The nanobody covered a surface made mostly of loops on a major facilitator superfamily transporter from Sordariomycetes. The structures and outcomes described here are computational, with a prediction rather than an assay settling each comparison.

Target sequence: MEKQTLLNEQRESEETTAGRSSYHDETDSVEYTSKVITKRKAHRSRIWSVIGKAALIPAAVAIFYLGRATHDMTPSRPPEPISLGKCSPDWKESKARGCVYDFVLSTWMHPKCFNEEMHERYLGYMKWRNTTFWYERERINEVPFDVAAKGEHGEIFTDGTVHHMHCSYVWDRITYASHFKPRVLDSLCRDPKHVEHCILYNGIPQSWEIDLPNITRVYNEPHEVDCLIG

Starting nanobody: QLQLVESGGGLVQPGGSLRLSCEASGSIDGIISIAWYRQAPGKQRELVAWITIDGRIGYADSVKGRFTISRDNAKNTVYLQMNSLRPEDTAIYYCAAFQVKDGKATRHWGKGTPVTVSS

Backbone model:
């Protein structure tokens, strides 16, 4: 077989036989009917061979199109996730609701969406880098790390390198949550626009200022964050 | 309550000098920096110089090399020495204190002291 070296090889020529130009059935009255019946038996045998092949072809075609249709009919979107609770960007409201502060995400978080072990690791990375925070964009008034990490403040500011840590944490949270069913993950990490932003931020260095330590960014999620299951 | 009183403003000729003072009194706990701002007629208030409690100092580009900020902790006073004054330095000069209590940051303003640089 010239073009299908993978197939293999079924014996050439299955002499089964609809494919053989076998020209006769010899059943009688069966002759006539057996020509018809021998034809009918050979014809039945050929019919069963032909029906077998004929049925296999439509079945294979149907399986092919069902496979394509099933592939194309993969649910276009998952079922709607269920809210476990929302946290406010206002720290007093969030604290009153029993939310916890996720410092790496710069937002208040429902406890069921908070991954304490991962958060502690990333706090360690921020400390290792000597990350600095300020109360204003001009970088005059420093926020002590432990005060910033409590989240009992309004907007604070940091340099552009911290946003890489924030976005790496988003990816880590998404990856971790993906191993569980049902998935529990906050609305920030579920937001395709936020994920795309983080992919671009970390993945295209020339789209960033090369002087990230001198770029000042606000470090505060301004929106309500929902904890979702599903 | 925290009070800030500016003094030392006045009329001076171009090339002259003035020394502004900002005395803080009352509830001074939690002040982490004191800054000088100025506002010329018809313009927005702009940052001029600052000094932090841990000793960091900074200046706006327009005044670097001419102005010097310093402090006297015994008197709770911050000074702005203004040398080589120019007509464009004419403004009302405001002292501001940045205060942090219980994680809440508040900027407090004095009443201002006018500085006029004119022939």

Numbering runs sequentially along each chain, not by an antibody scheme. At the start, binder I32 and F98 lay against target Y135 and N141, and binder V100 and A105 also touched Y135. Binder S33 hydrogen-bonded to N141, while binder W50 rested on target I140 and binder R56 bonded to that residue's backbone.

## Mutant 1: F98Q

F98Q, in CDR3, was predicted to stabilize the complex and gave the new working design. Phenylalanine had packed against target Y135 and N141, whereas glutamine hydrogen-bonded to E136 and the Y135 backbone. In the framework, binder Y37 gained a hydrogen bond to target E138, and binder L47 settled against E138 and I140. Removing the bulky ring may have let the nanobody sit closer.

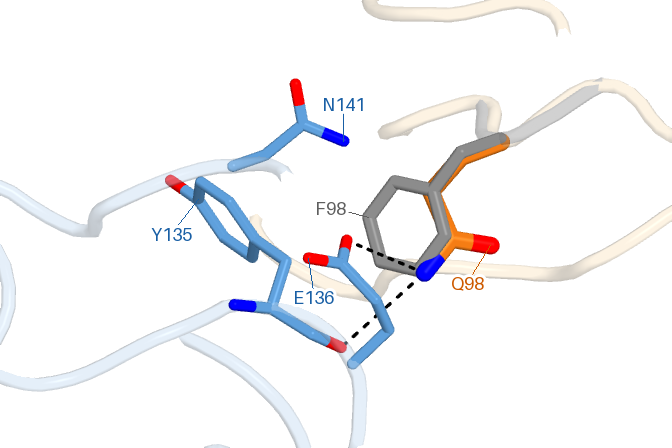
F98Q near target Y135, E136 and N141, with the old binder laid onto the new pose (old side chain gray, new one orange, target residues blue). These views use one predicted model apiece and draw its polar contacts as dashes; some don't hold up in repeat predictions, and the text doesn't count them.

## Mutant 2: S33Q and R107G

Predicted affinity fell sharply with S33Q in CDR1 and R107G in CDR3. Binder S33 had hydrogen-bonded to target N141, and binder R107 had formed a salt bridge with target E138. The mutant could not be placed reliably, so crowding at 33 and the lost charge at 107 both remained possible causes.

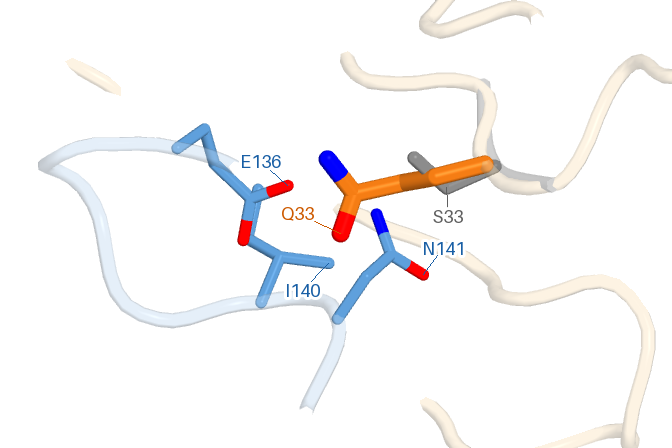
S33Q laid onto the earlier pose, beside target E136, I140 and N141.

## Mutant 3: T52G

The CDR2 mutation T52G was predicted to destabilize the complex severely. Threonine had only grazed target I140 and N141, which hardly explained the loss of a dependable pose. Glycine may have loosened the loop between binder W50 and R56.

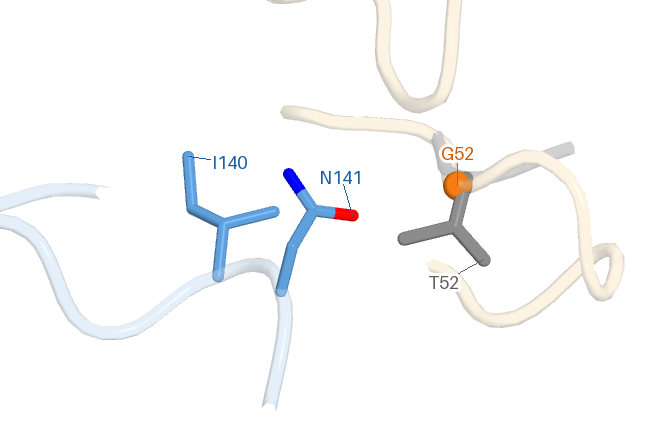
T52G laid onto the earlier pose, beside target I140 and N141.

## Mutant 4: I32L and Q98L

With I32L in CDR1 and Q98L in CDR3, the nanobody was predicted to bind more tightly, and both mutations were kept. Binder L32 met target Y135 and N141 as isoleucine had. Binder L98 traded glutamine's hydrogen bonds for packing against Y135, E136 and N141, while binder L47 lost touch with target I140. The contacts changed more at 98, but neither mutation was tested alone.

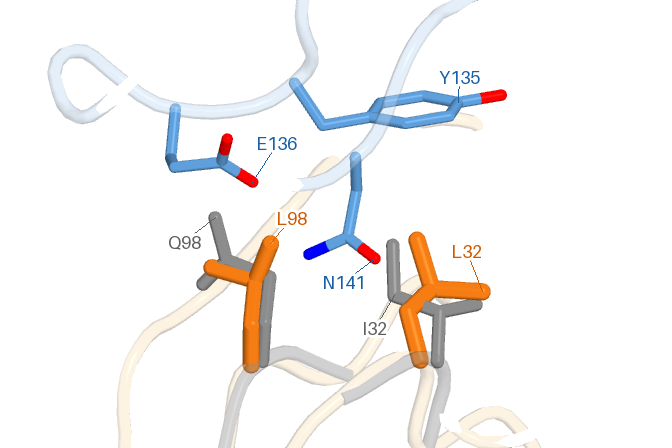
Q98L and I32L with target Y135, E136 and N141.

## Mutant 5: L32V and D102E

L32V together with D102E in CDR3 left predicted affinity about level, and neither was adopted. The shorter valine kept target N141 but no longer reached Y135. Glutamate, carrying the same charge as aspartate, preserved the salt bridge and packing with target K92, as well as the backbone hydrogen bond to W91.

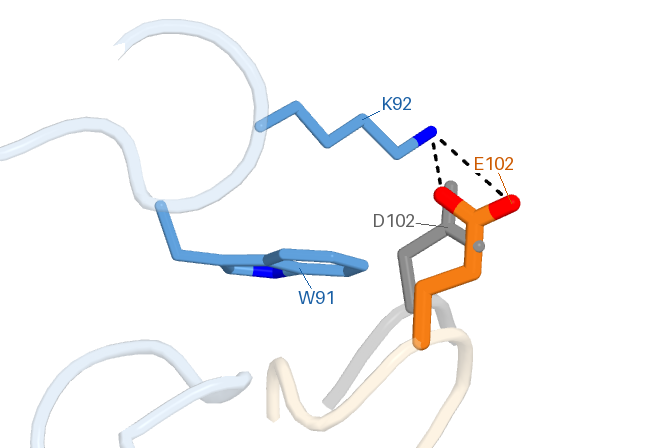
D102E with target W91 and K92.

## Mutant 6: L98Q and G103L

The CDR3 pair L98Q and G103L was predicted to bind far more weakly. Binder L98 had packed against target Y135, E136 and N141, and binder G103 had bonded backbone to backbone with target G154. No trustworthy pose remained. Because glutamine had been accommodated at 98 earlier, replacing the glycine seemed the likelier reason for so large a loss.

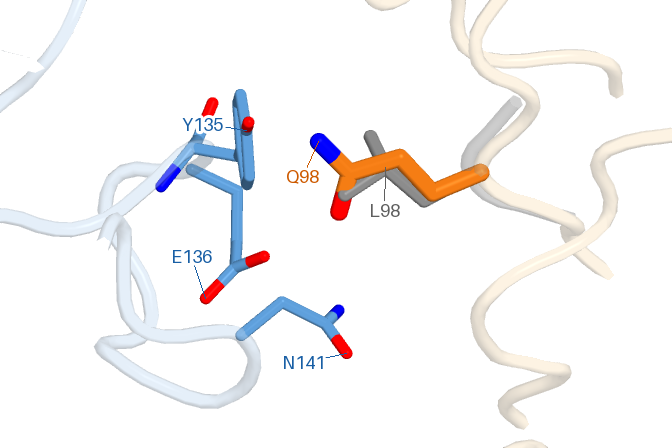
L98Q laid onto the earlier pose, beside target Y135, E136 and N141.

## Mutant 7: L98N

L98N lowered predicted affinity steeply. Asparagine hydrogen-bonded to target E136 but gave up leucine's packing against Y135, E136 and N141. The polar contact apparently could not make up for the lost fit.

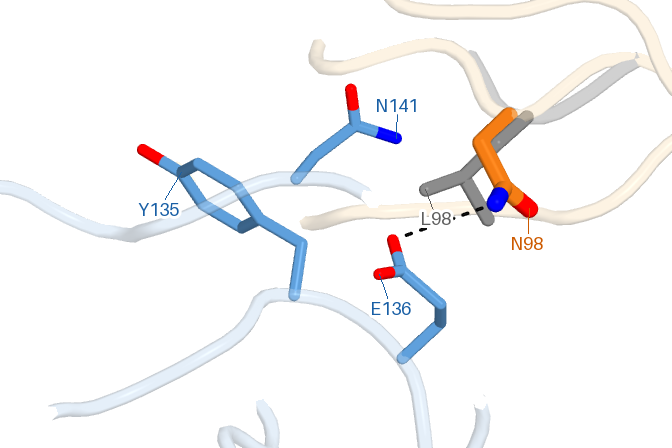
L98N with target Y135, E136 and N141.

## Mutant 8: K104Y

Predicted affinity rose with K104Y in CDR3, which joined the working design. Lysine had merely brushed target G154. Tyrosine lay against W91 and G154 and hydrogen-bonded to D90, suggesting that a ring with a polar tip suited this mix of aromatic and acidic neighbors.

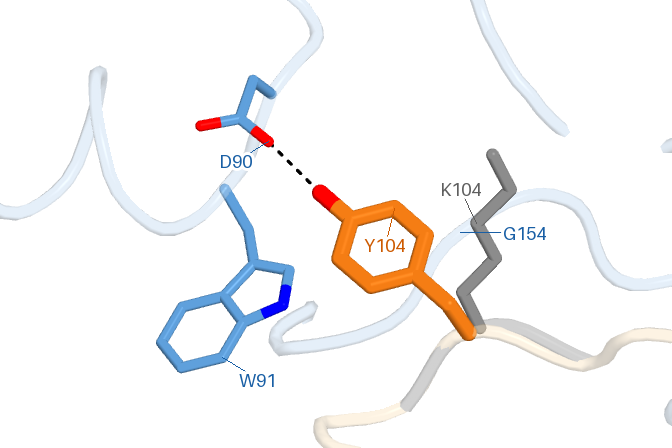
K104Y with target D90, W91 and G154.

## Mutant 9: G103P

G103P was predicted to destabilize the complex greatly. Glycine had shared a backbone hydrogen bond with target G154, and the mutant had no reliable placement. Proline lacks an amide hydrogen and restricts the backbone. Taken with mutant 6, this suggested that the loop needed glycine's small size or flexibility.

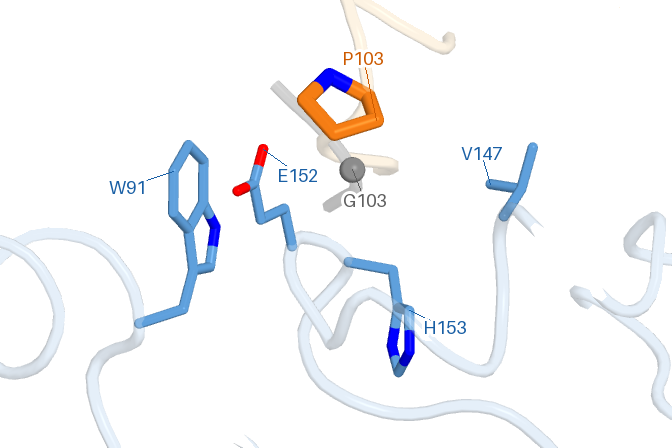
G103P with target W91, V147, E152 and H153.

## Mutant 10: L98R and Y104M

Combining L98R with Y104M caused a large fall in predicted affinity. Leucine had rested on target E136 and N141, and tyrosine had engaged D90, W91 and G154, but the new pose was too uncertain to read. Arginine may have been too long for its site, and methionine offered neither ring nor hydroxyl.

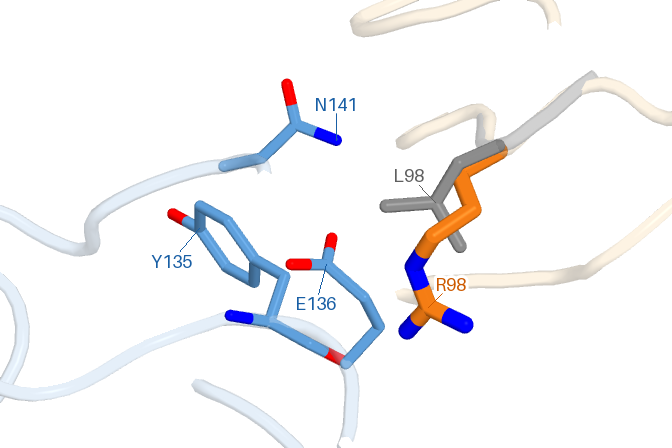
L98R laid onto the earlier pose, beside target Y135, E136 and N141.

## Mutant 11: L32Y

L32Y made little difference to predicted affinity, so leucine stayed. Tyrosine covered the same target residues, Y135 and N141. The position seemed to have room for a ring without rewarding one.

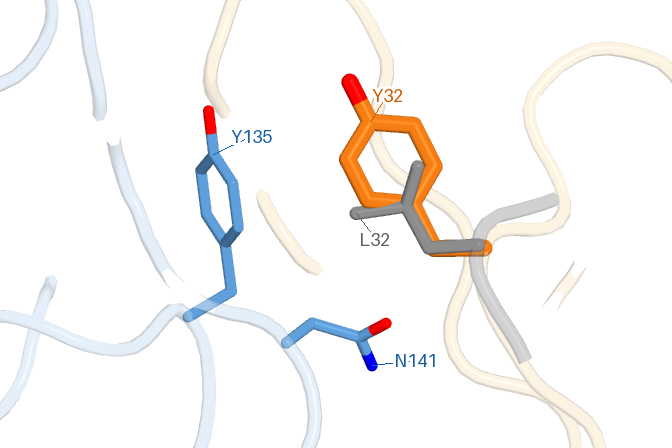
L32Y with target Y135 and N141.

## Mutant 12: Y104E and R107P

The mutant carrying Y104E and R107P was predicted to bind much more weakly. Binder E104 hydrogen-bonded to the backbone of target G154 but lost tyrosine's contacts with D90 and W91. Proline at 107 removed the salt bridge to target E138 and made no lasting contact. Either loss could have mattered, as could the new negative charge near D90.

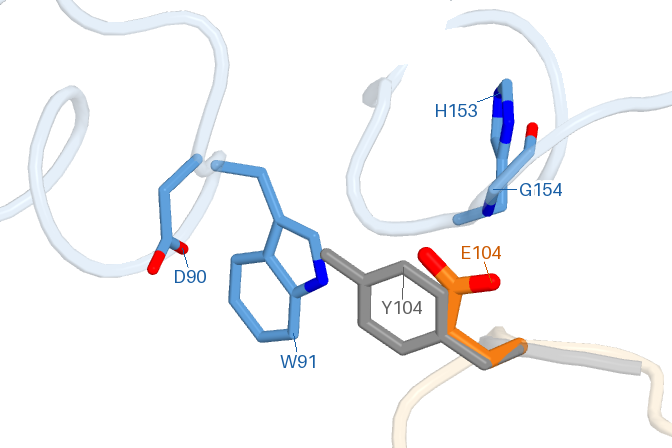
Y104E with target D90, W91, H153 and G154.

## Mutant 13: I34T and L98I

I34T in CDR1 and L98I were together predicted to destabilize the complex. Binder position 34 had no persistent target contact before or after, while isoleucine at 98 only skimmed target E136 and N141. Branching nearer the backbone may have spoiled leucine's fit, although I34T could have acted through the nanobody's fold.

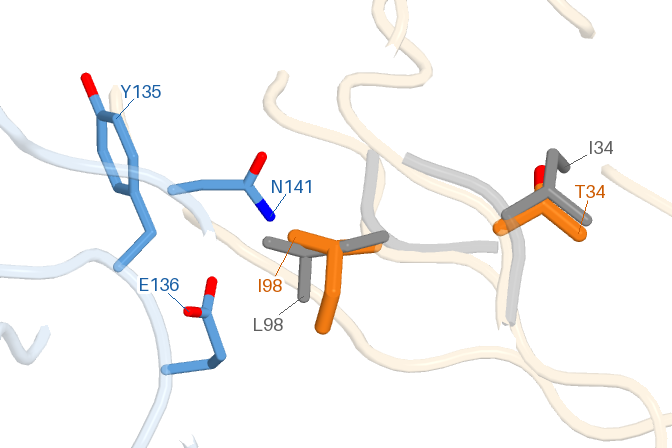
L98I and I34T with target Y135, E136 and N141.

## Mutant 14: L98V

Predicted affinity dropped a long way with L98V. Valine lost the packing against target E136 and N141, held no other stable contact, and the nanobody moved on the target. Hydrophobicity alone appeared insufficient here without leucine's reach.

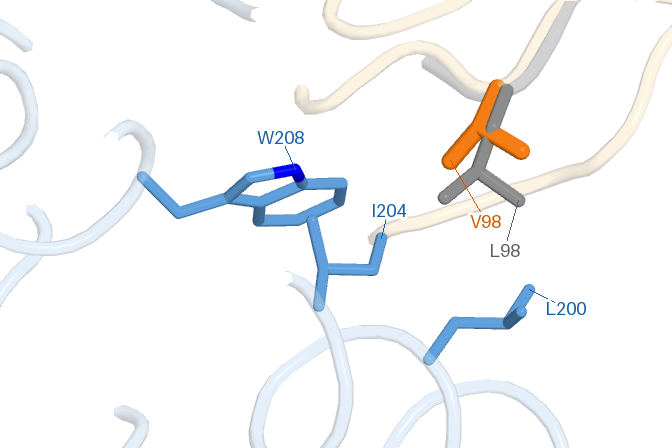
L98V with target L200, I204 and W208, the old binder laid onto the new pose.

## Mutant 15: L98F and Y104T

L98F with Y104T was predicted to destabilize the complex strongly. Phenylalanine leaned on target Y135 and N141 instead of E136 and N141, and threonine kept none of tyrosine's contacts. The pose changed, with binder Y37 losing target E138 and binder D102 losing its bond to target W91 and its packing on K92. The effects of the two mutations could not be separated.

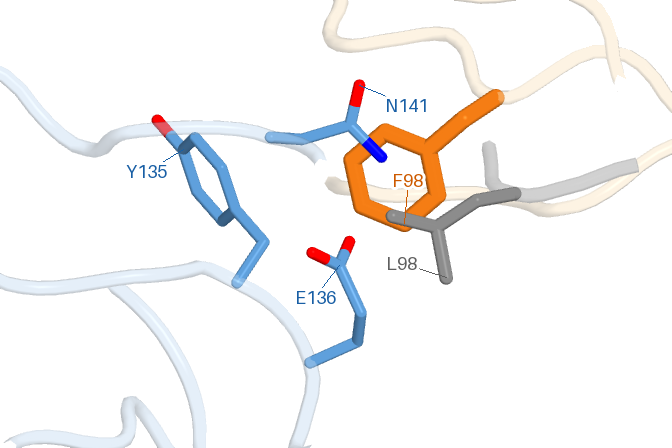
L98F with target Y135, E136 and N141.

## Mutant 16: L32Q and S33Q

With L32Q and S33Q in CDR1, the nanobody was predicted to bind far more weakly. Binder Q32 lost target Y135 and scarcely reached N141. Binder Q33 still hydrogen-bonded to N141, but in a displaced pose. As in mutant 2, glutamine may have been too long at 33, though neither mutant isolated it.

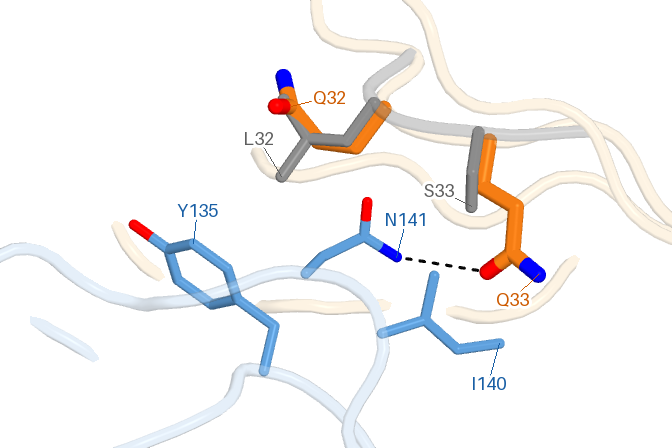
S33Q and L32Q with target Y135, I140 and N141.

## Mutant 17: L32V

On its own, L32V left predicted affinity essentially unchanged and was not kept. Valine again held target N141 and let go of Y135, so that contact seemed dispensable. This also supported reading D102E in mutant 5 as neutral.

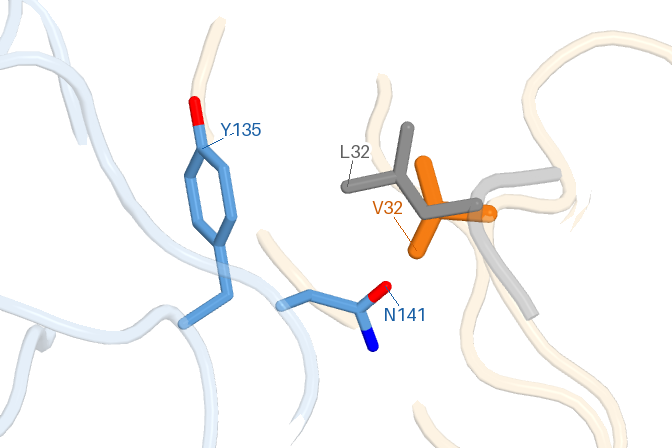
L32V with target Y135 and N141.

## The resulting design

The best design was mutant 8, which differed from the start by I32L, F98L and K104Y. It was predicted to bind far more tightly than the start, with a confidently modelled interface.

Final sequence: QLQLVESGGGLVQPGGSLRLSCEASGSIDGILSIAWYRQAPGKQRELVAWITIDGRIGYADSVKGRFTISRDNAKNTVYLQMNSLRPEDTAIYYCAALQVKDGYATRHWGKGTPVTVSS

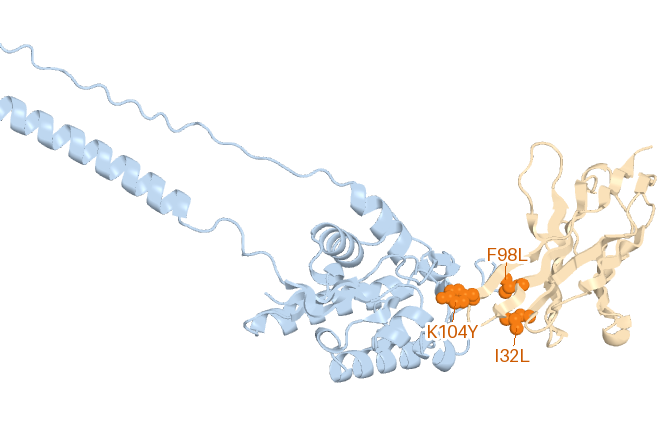
The whole final complex, with the target pale blue, the binder pale orange and the side chains that differ from the start as orange spheres.

## What this target wanted

Against the target loop from Y135 to N141, the predictions favored leucine at binder position 98. The shorter asparagine and valine were very costly there, and glutamine outranked phenylalanine. Position 32 was more forgiving, accepting leucine, valine or tyrosine. Around them, binder S33 held target N141, binder W50 and R56 held I140, binder V100 and A105 covered Y135, and binder Y37, L47 and positively charged R107 met E138.

Near target D90, W91, K92 and G154, the predictions favored a CDR3 with an acidic residue at 102, glycine at 103 and tyrosine at 104. They argued against proline at 103 and glycine at 52. Less certainly, because the evidence came from paired mutations, they also disfavored glutamine at 32 or 33, isoleucine or arginine at 98, and removing the ring at 104 or the arginine at 107.